The target is a fungal (Dikarya) lytic polysaccharide monooxygenase of the AA9 family.

Target sequence: MATSTQSCVRQVPNNFPIEDVTSPNMSCNVNGNVPASSVCSVQAGSTVKVEWHHVSRQQTGGDDPIADSHKGPIISYLAKVDNAATATNTQSLSWFKIQEEGLNGGVWAVDRLNAKGTGEWDVKIPSNIPAGDYLLRNEIIALHSAGSYPGAQFYMGCVQIRVAGGSGGNPSPTVRFPGAYSGSDPGVRVNIWSGLSSYVIPGPPVFGSSGGSNPQPTTSQAPQPTTSQAPQPTSTTSQAPQPTGGAGGAAQWAQCGGIGHTGPTTCATGTCVKLNDYYSQCQ

Starting minibinder, 63 residues: LSDLSDEELFRRYPEGVRRAAAGDEDNLPFSFGYKDEDGDWRFVFGNYPSPELAEELRRRFGR

Predicted starting complex, target first:
Amino acid sequence: MATSTQSCVRQVPNNFPIEDVTSPNMSCNVNGNVPASSVCSVQAGSTVKVEWHHVSRQQTGGDDPIADSHKGPIISYLAKVDNAATATNTQSLSWFKIQEEGLNGGVWAVDRLNAKGTGEWDVKIPSNIPAGDYLLRNEIIALHSAGSYPGAQFYMGCVQIRVAGGSGGNPSPTVRFPGAYSGSDPGVRVNIWSGLSSYVIPGPPVFGSSGGSNPQPTTSQAPQPTTSQAPQPTSTTSQAPQPTGGAGGAAQWAQCGGIGHTGPTTCATGTCVKLNDYYSQCQ
Amino acid sequence: LSDLSDEELFRRYPEGVRRAAAGDEDNLPFSFGYKDEDGDWRFVFGNYPSPELAEELRRRFGR
Repeated sequence: MATSTQSCVRQVPNNFPIEDVTSPNMSCNVNGNVPASSVCSVQAGSTVKVEWHHVSRQQTGGDDPIADSHKGPIISYLAKVDNAATATNTQSLSWFKIQEEGLNGGVWAVDRLNAKGTGEWDVKIPSNIPAGDYLLRNEIIALHSAGSYPGAQFYMGCVQIRVAGGSGGNPSPTVRFPGAYSGSDPGVRVNIWSGLSSYVIPGPPVFGSSGGSNPQPTTSQAPQPTTSQAPQPTSTTSQAPQPTGGAGGAAQWAQCGGIGHTGPTTCATGTCVKLNDYYSQCQ
Repeated sequence: LSDLSDEELFRRYPEGVRRAAAGDEDNLPFSFGYKDEDGDWRFVFGNYPSPELAEELRRRFGR
């Protein structure tokens, strides 16, 4: 079995949260439109492990994977793409929720993550989705300061996967990031310290759940949001803009060369500047 | 760390080498995927390098 690492997780520059639900960084975090160099092939129906860290995997102690006070849900989404290694406009993708965990019996998903001590979280890749390339968006929402908005903290990242096998048609419902969450959502603006007995996870229902096959779920997802337009997939905004540049044009500040680089080798903007044997960048 | 070759460091920490070369010398996460010994995919988010690893990457690959 190969145990070597694959560069299939899009890099996040630091461990700071996103706090503005309207930010373009809500999809795949800061720099989330910059592809990683590899795509990891997974089987439909298999379970993958997302391993969360606040500090180095080798470091012990501290608030790893996340501070105990940072209670909240853990949520995963997929978005179908033509090529996971080249997808660059993650804000225009159609995301569907594949898994969620919130508050069950007074225990938050974050509490369960921390109780494992390893930062590991199981995520099941659905078997009833088309084969092909996806971005897998994994998210922790920390609600410890969410009594007002802004206040909720969004920690997320995206994995470049290719799903082998699978079956079925176009997944629904779908949403945009930004777009899926509102600052007035009961799952985003909420005082978790006031004796909360239930929690409404923001975003669409899980794809394929018994309540999720209906675009109008009657199961009480939320105490009545004052607007019924919180996550609104609009079928009229189907403008996934084509990545610019066609074949071969890396964006400014993107990698354009180096040993092991499999992406574009020319720059749509600027000049490809070698910085060391493993890395050249469009400047 | 000092006993690892440049190639082995890049194989283990490709995004760290790329960020060091780009002049980003802060302690950024090195996120990656791999199959574990049981054959399960693992996707690591937020693996921030130790100060020693960050310094070695900066020294070898950075400016």

All structures and binding effects described here were inferred by computation, and none was observed in an experiment.

## Design 1: S31->R

S31, on the binder's first strand, lay against target V9 and hydrogen-bonded to target Q11 through its backbone. The S31->R variant was predicted to bind better and became the best design so far.

The arginine kept those contacts, reached target V12 and hydrogen-bonded to the backbone of target M156. Its length probably let it rest against the valines while delivering a polar tip to a partner beyond serine's reach. Binder N47 also shifted, leaving target R57 for N15 and H53.

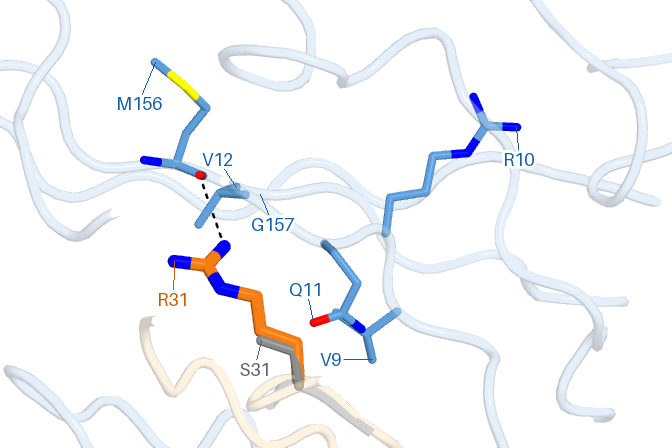
Close-up of S31->R near target V9, Q11, V12 and M156, with the old side chain gray, the new one orange and target residues blue. Each close-up shows one of several predicted models, with close polar atoms joined by dashes; the text counts only contacts that most of the models share.

## Design 2: F45->T

F45, on the binder's second strand, nestled among target V9, V50, W52, N138, G157 and V159, while its backbone paired with target E51 and H53. The prediction classed F45->T as strongly affinity-reducing, and the edit was dropped.

No reliable bound arrangement emerged. Threonine suits a strand, but it is small and partly polar, so it probably left this largely hydrophobic pocket unfilled.

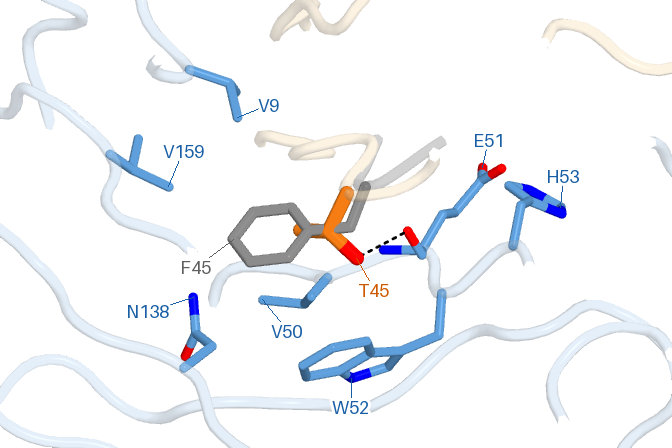
Close-up of F45->T with target V9, V50, W52, N138 and V159.

## Design 3: R42->G

R42, also on the second strand, lay along target K49 and formed salt bridges with target E51 and E120. The likely effect of R42->G, as modelled, was much weaker binding, so arginine stayed.

The variant could not be placed on the target with confidence. Glycine removes both the charge and the side-chain packing, and its flexibility can loosen a strand. This design alone could not separate those costs.

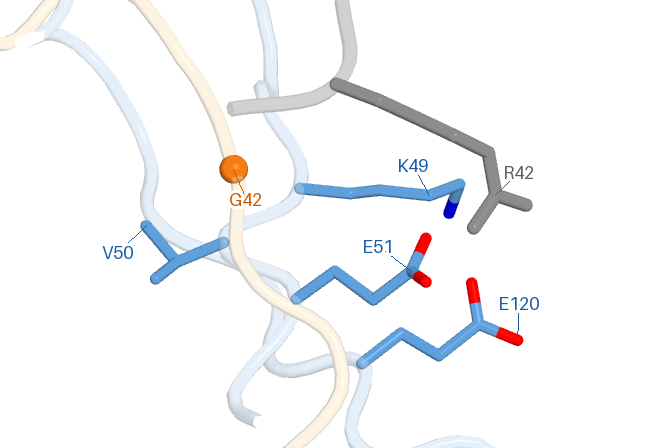
Close-up of R42->G with target K49, E51 and E120.

## Design 4: P29->L

P29, in the binder loop leading into the first strand, touched target Q11. The P29->L variant was predicted to bind far worse and was set aside.

It yielded no trustworthy complex, which so modest a contact hardly explains. Proline restricts the backbone and may have held the loop in a shape that positioned the strand.

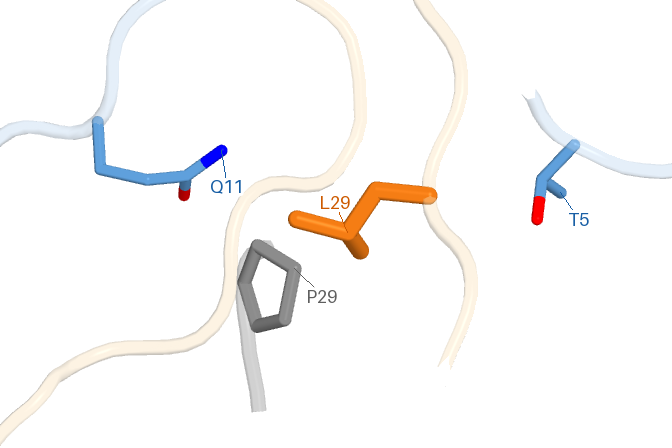
Close-up of P29->L with target T5 and Q11.

## Design 5: R42->I

The next edit, R42->I, again replaced the binder arginine that lay along target K49 and paired with E51 and E120. It was classed as affinity-neutral in the prediction, and design 1 remained the best design so far.

Isoleucine packed against target K49 and E51 without salt bridges, and a few nearby contacts lapsed. Read alongside glycine, this suggests that the charge was dispensable, provided a substantial side chain supported the strand and covered its target neighbours.

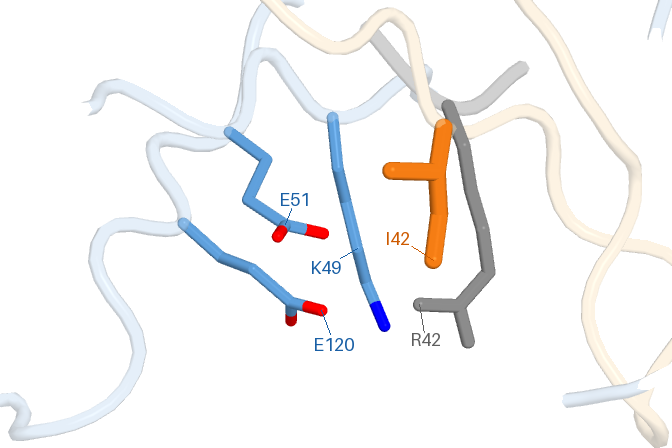
Close-up of R42->I with target K49, E51 and E120.

## Design 6: F30->S, G46->A, E52->D

Binder F30, in a loop, made a backbone hydrogen bond to target Q11. G46, just past the second strand, grazed target H53 and V55, and E52, in the third helix, had no lasting contact. The computed effect of F30->S, G46->A and E52->D together was stronger binding, and all were carried forward.

On the binder, S30 kept the backbone bond, A46 settled against target H53 and S56, and D52 engaged target Q58. Binder R11 and R12 also gained hydrogen bonds to target A2, S4 and T5, though some packing by the second strand was lost. Alanine's methyl may have filled a small gap, but no single edit can be credited.

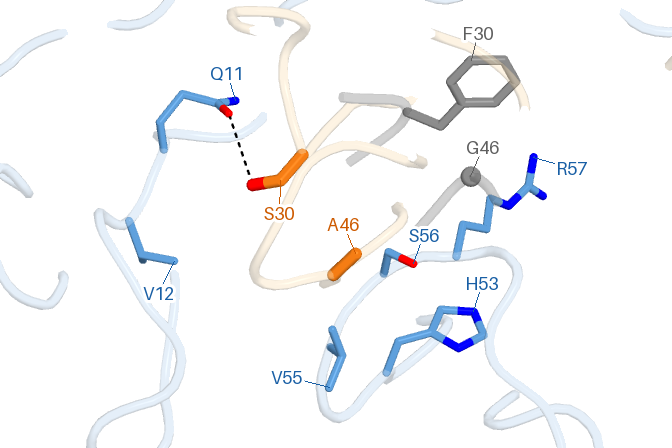
Close-up of G46->A and F30->S with target Q11, H53, V55 and S56.

## Design 7: R18->Y, R31->H, Y34->A

Binder R18, in the second helix, touched target Y279, and R31 spanned target V9, Q11, V12 and M156. Y34, on the first strand, lay against target A2, T5 and R57 and hydrogen-bonded to R57. The variant with R18->Y, R31->H and Y34->A was predicted to bind far worse, and none of its edits was kept.

No convincing binding mode was found. Histidine lacks arginine's reach and alanine lacks tyrosine's ring and hydroxyl, so the first strand may have lost its grip, although the helix edit could also have contributed.

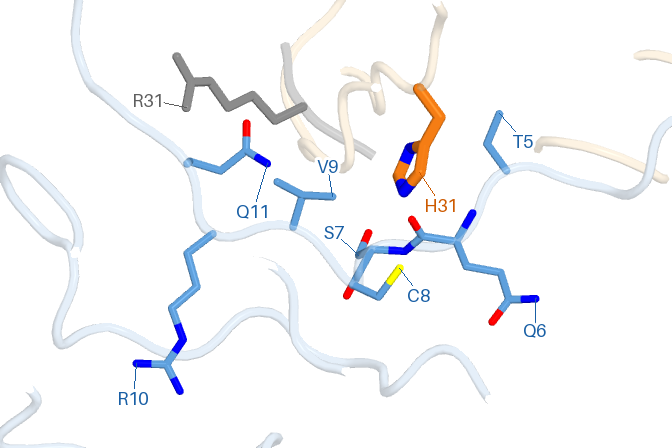
Close-up of R31->H with target V9, R10 and Q11.

## Design 8: P14->D, E37->R, N47->S

Binder P14, in the second helix, touched target S4, and E37, in the turn between the strands, touched target M1 and A2. N47, in the loop after the second strand, lay against target N14 and N15 and hydrogen-bonded to the backbone of H53, H54 and V55. The combination of P14->D, E37->R and N47->S was classed as affinity-reducing by the calculation, leaving design 6 in place.

Binder D14 bonded to target N276, while R37 only brushed M1 and R11 lost its bonds to A2 and S4. Binder S47 kept the V55 pairing but traded the H53 and H54 bonds for one to the backbone of N14. Losing asparagine's amide and loosening the hold on the target's N-terminus are both plausible causes.

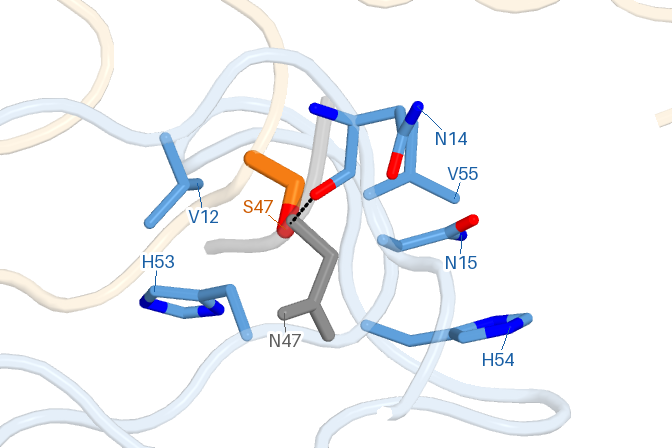
Close-up of N47->S with target N14, N15, H53, H54 and V55.

## Design 9: Y48->S

Y48, in the same binder loop as N47, rested on target N14, N15 and V55, hydrogen-bonded to N15 and paired its backbone with V55. The expected effect of Y48->S was binding neither stronger nor weaker, and tyrosine was retained.

Serine gave up N14 and N15 but preserved the V55 contacts. The ring apparently added little, a reminder that a well-connected side chain can still be replaceable.

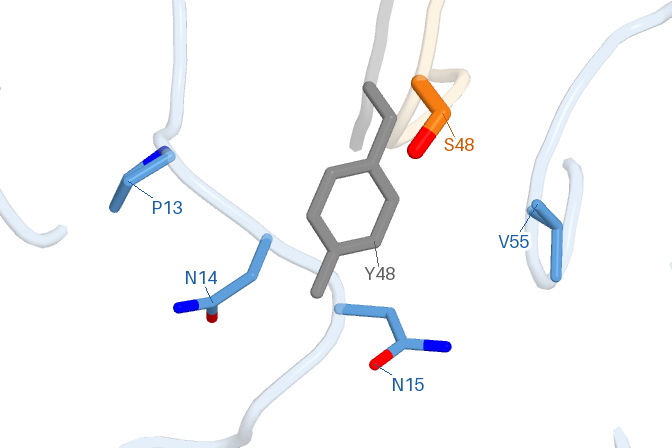
Close-up of Y48->S with target N14, N15 and V55.

## Design 10: E25->F

E25, in the binder loop after the second helix, had no persistent contact with the target. The E25->F variant was predicted to bind better and became the best design so far.

The phenylalanine made no steady contact either. Elsewhere, binder F32 gained packing on target R57 and W41 on target Q6, while helix contacts with target S4, Y278 and Y279 faded. These shifts do not clearly explain the gain, which may have come indirectly through the binder's own shape.

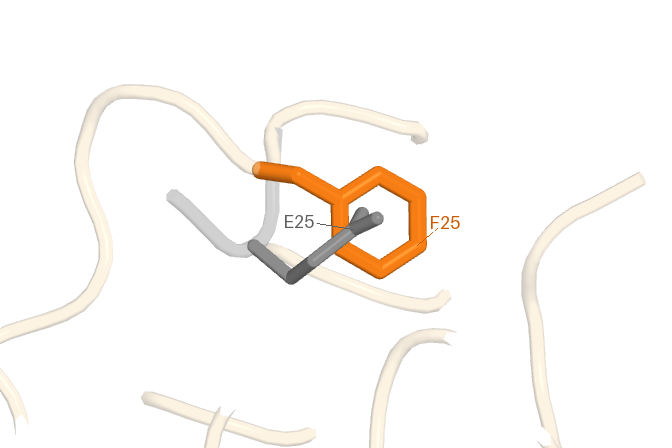
Close-up of E25->F, with no target residue near enough to draw.

## Design 11: Y48->M

Binder Y48 still touched target N14, N15 and V55 when Y48->M was tried. The mutant was classed as affinity-neutral in the model, and the edit was not adopted.

Methionine kept the V55 contacts and reached target L275, but let go of N14 and N15. With aromatic, small polar and flexible hydrophobic residues faring alike, this position probably contributed mainly through its backbone.

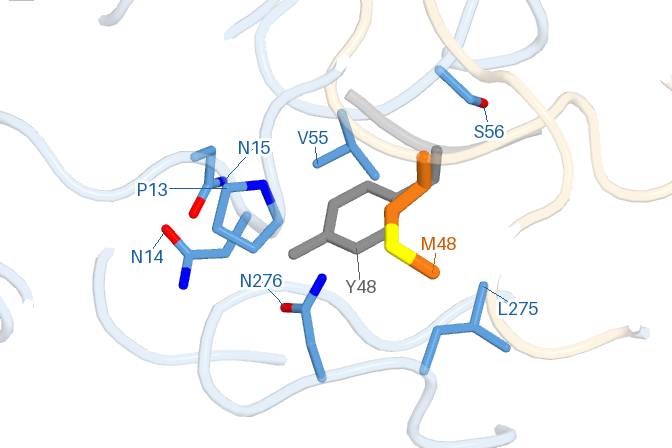
Close-up of Y48->M with target N14, N15, V55 and L275.

## Design 12: G16->A

G16 sat in the binder's second helix without any regular target contact. The predicted effect of G16->A was stronger binding, and this became the best design so far.

Alanine also stayed clear of the target, and no contacts changed. It favors a helix much more than glycine does, so a steadier binder fold is a reasonable inference.

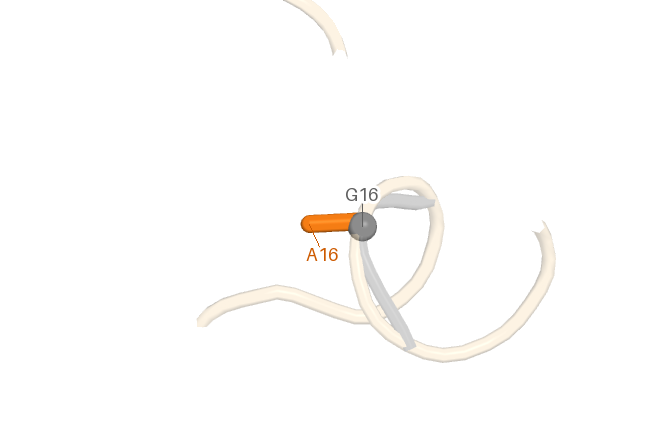
Close-up of G16->A, with no target residue close enough to show.

## Design 13: R31->S, Y34->F, P49->V

Binder R31 reached target V9, Q11, V12 and M156, Y34 engaged target A2, T5 and R57, and loop residue P49 skimmed target S56. The variant carrying R31->S, Y34->F and P49->V was predicted to bind worse and was discarded.

Binder S31 lost V12 and M156, undoing the gains of design 1. F34 still packed on R57 but lost A2, T5 and, lacking a hydroxyl, the hydrogen bond. V49 touched as lightly as proline had. The return to serine likely contributed, though the share of each edit is unknown.

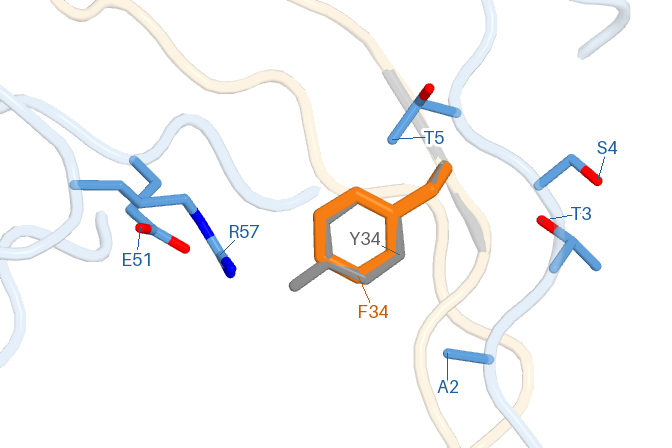
Close-up of Y34->F with target A2, T5 and R57.

## Design 14: A21->P, V44->K, P49->E

Binder A21, in the second helix, by now had no stable target contact. V44, on the second strand, lay against target E51 and R57, and P49 skimmed target S56. Together, A21->P, V44->K and P49->E were classed as strongly affinity-reducing in the prediction, and design 12 stood.

The complex could not be modelled confidently. Proline may have disrupted the helix, and lysine, though complementary to target E51, would have put positive charge near target R57. The edits were not tested apart.

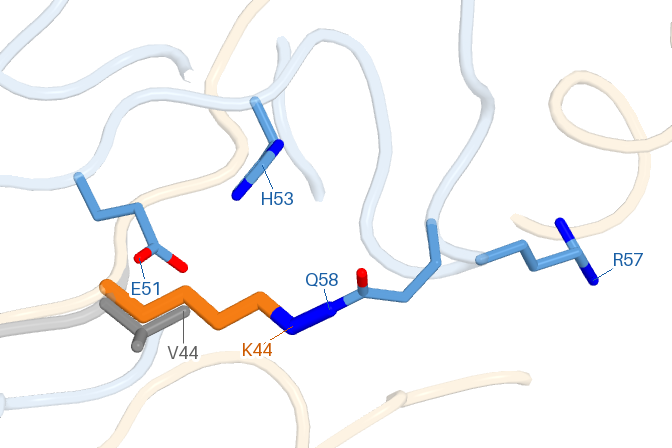
Close-up of V44->K with target E51, H53 and R57.

## Design 15: P14->A, R31->W, R42->T

Binder P14 lightly touched target S4 and T5, R31 extended past target V9 and V12 to M156, and R42 lay over target K49, E51 and E120. The computed effect of P14->A, R31->W and R42->T was much weaker binding, so none was carried forward.

There was no dependable bound structure. Rigid, bulky tryptophan may not fit where arginine threaded toward M156, and threonine offers less hydrophobic surface than the isoleucine tolerated at position 42. Neither explanation was isolated from the other or from P14->A.

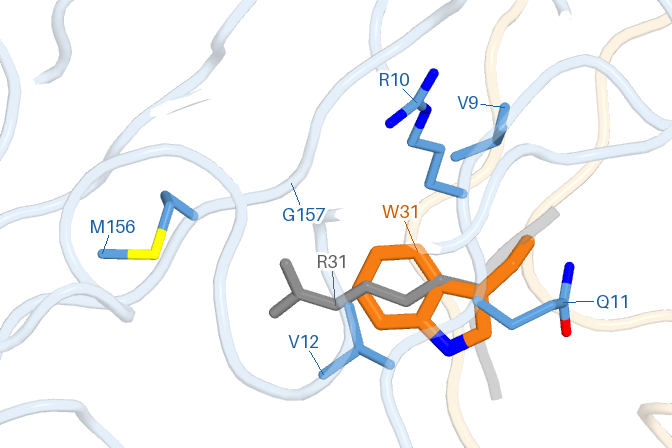
Close-up of R31->W with target V9, V12, M156 and G157.

## Design 16: G33->N

G33, on the binder's first strand, made a backbone-to-backbone hydrogen bond with target Q6. The G33->N variant was predicted to bind far worse and was not kept.

Asparagine pressed against target C8, V9 and C40 and hydrogen-bonded to the backbone of Q6 and C8. However, the main-chain pairing with Q6 disappeared, as did the contacts of binder R12 and Y13 with target T5. The added side chain probably pushed apart chains that glycine had allowed to lie close.

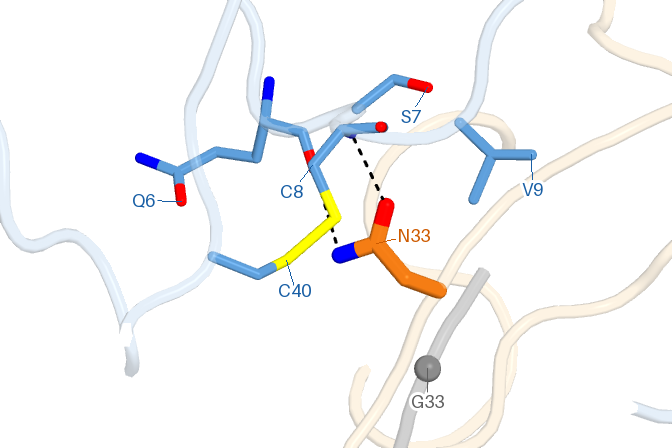
Close-up of G33->N with target Q6, C8, V9 and C40.

## The final design and what the target wants

Design 12 was the best overall, carrying G16->A, E25->F, F30->S, S31->R, G46->A and E52->D. It was predicted to bind far better than the starting design, with a confidently modelled interface.

Final sequence: LSDLSDEELFRRYPEAVRRAAAGDFDNLPSRFGYKDEDGDWRFVFANYPSPDLAEELRRRFGR

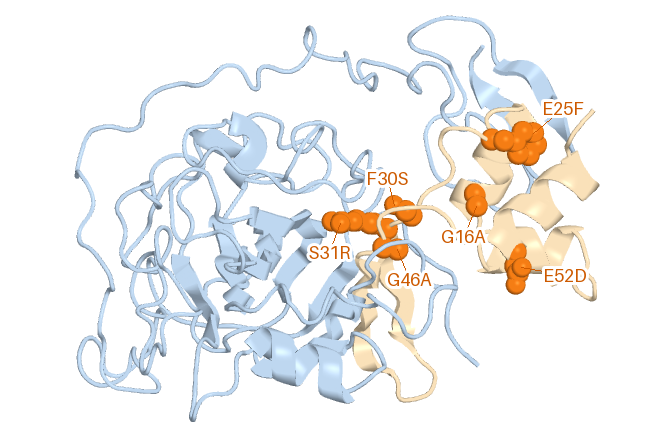
The whole final complex, with the target pale blue, the binder pale orange and the side chains that differ from the start as orange spheres.

The predictions favor a binder whose two strands pair with the target's backbone, the first along T3 to Q6 and the second along K49 to H53. Binder W41, F43 and F45 laid aromatic rings on a largely hydrophobic surface including target V9, C40, V48, V50, W52 and V159. Only F45 was varied, and the result argues for a large hydrophobic side chain there.

On the binder's first strand, the predictions favor glycine at 33 for close approach and arginine at 31 for reach toward target M156. Position 42 accepted arginine or isoleucine, suggesting that packing matters more than charge, while position 48 was permissive. Y34, V44 and N47 seem worth keeping and A46 worth including, although they were changed only in combinations. Alanine at 16 and phenylalanine at 25 helped without steady target contact.

The changes to avoid, on these predictions, are shrinking F45, putting glycine at 42, replacing P29 with leucine and crowding position 33, where extra contacts came at the expense of backbone pairing.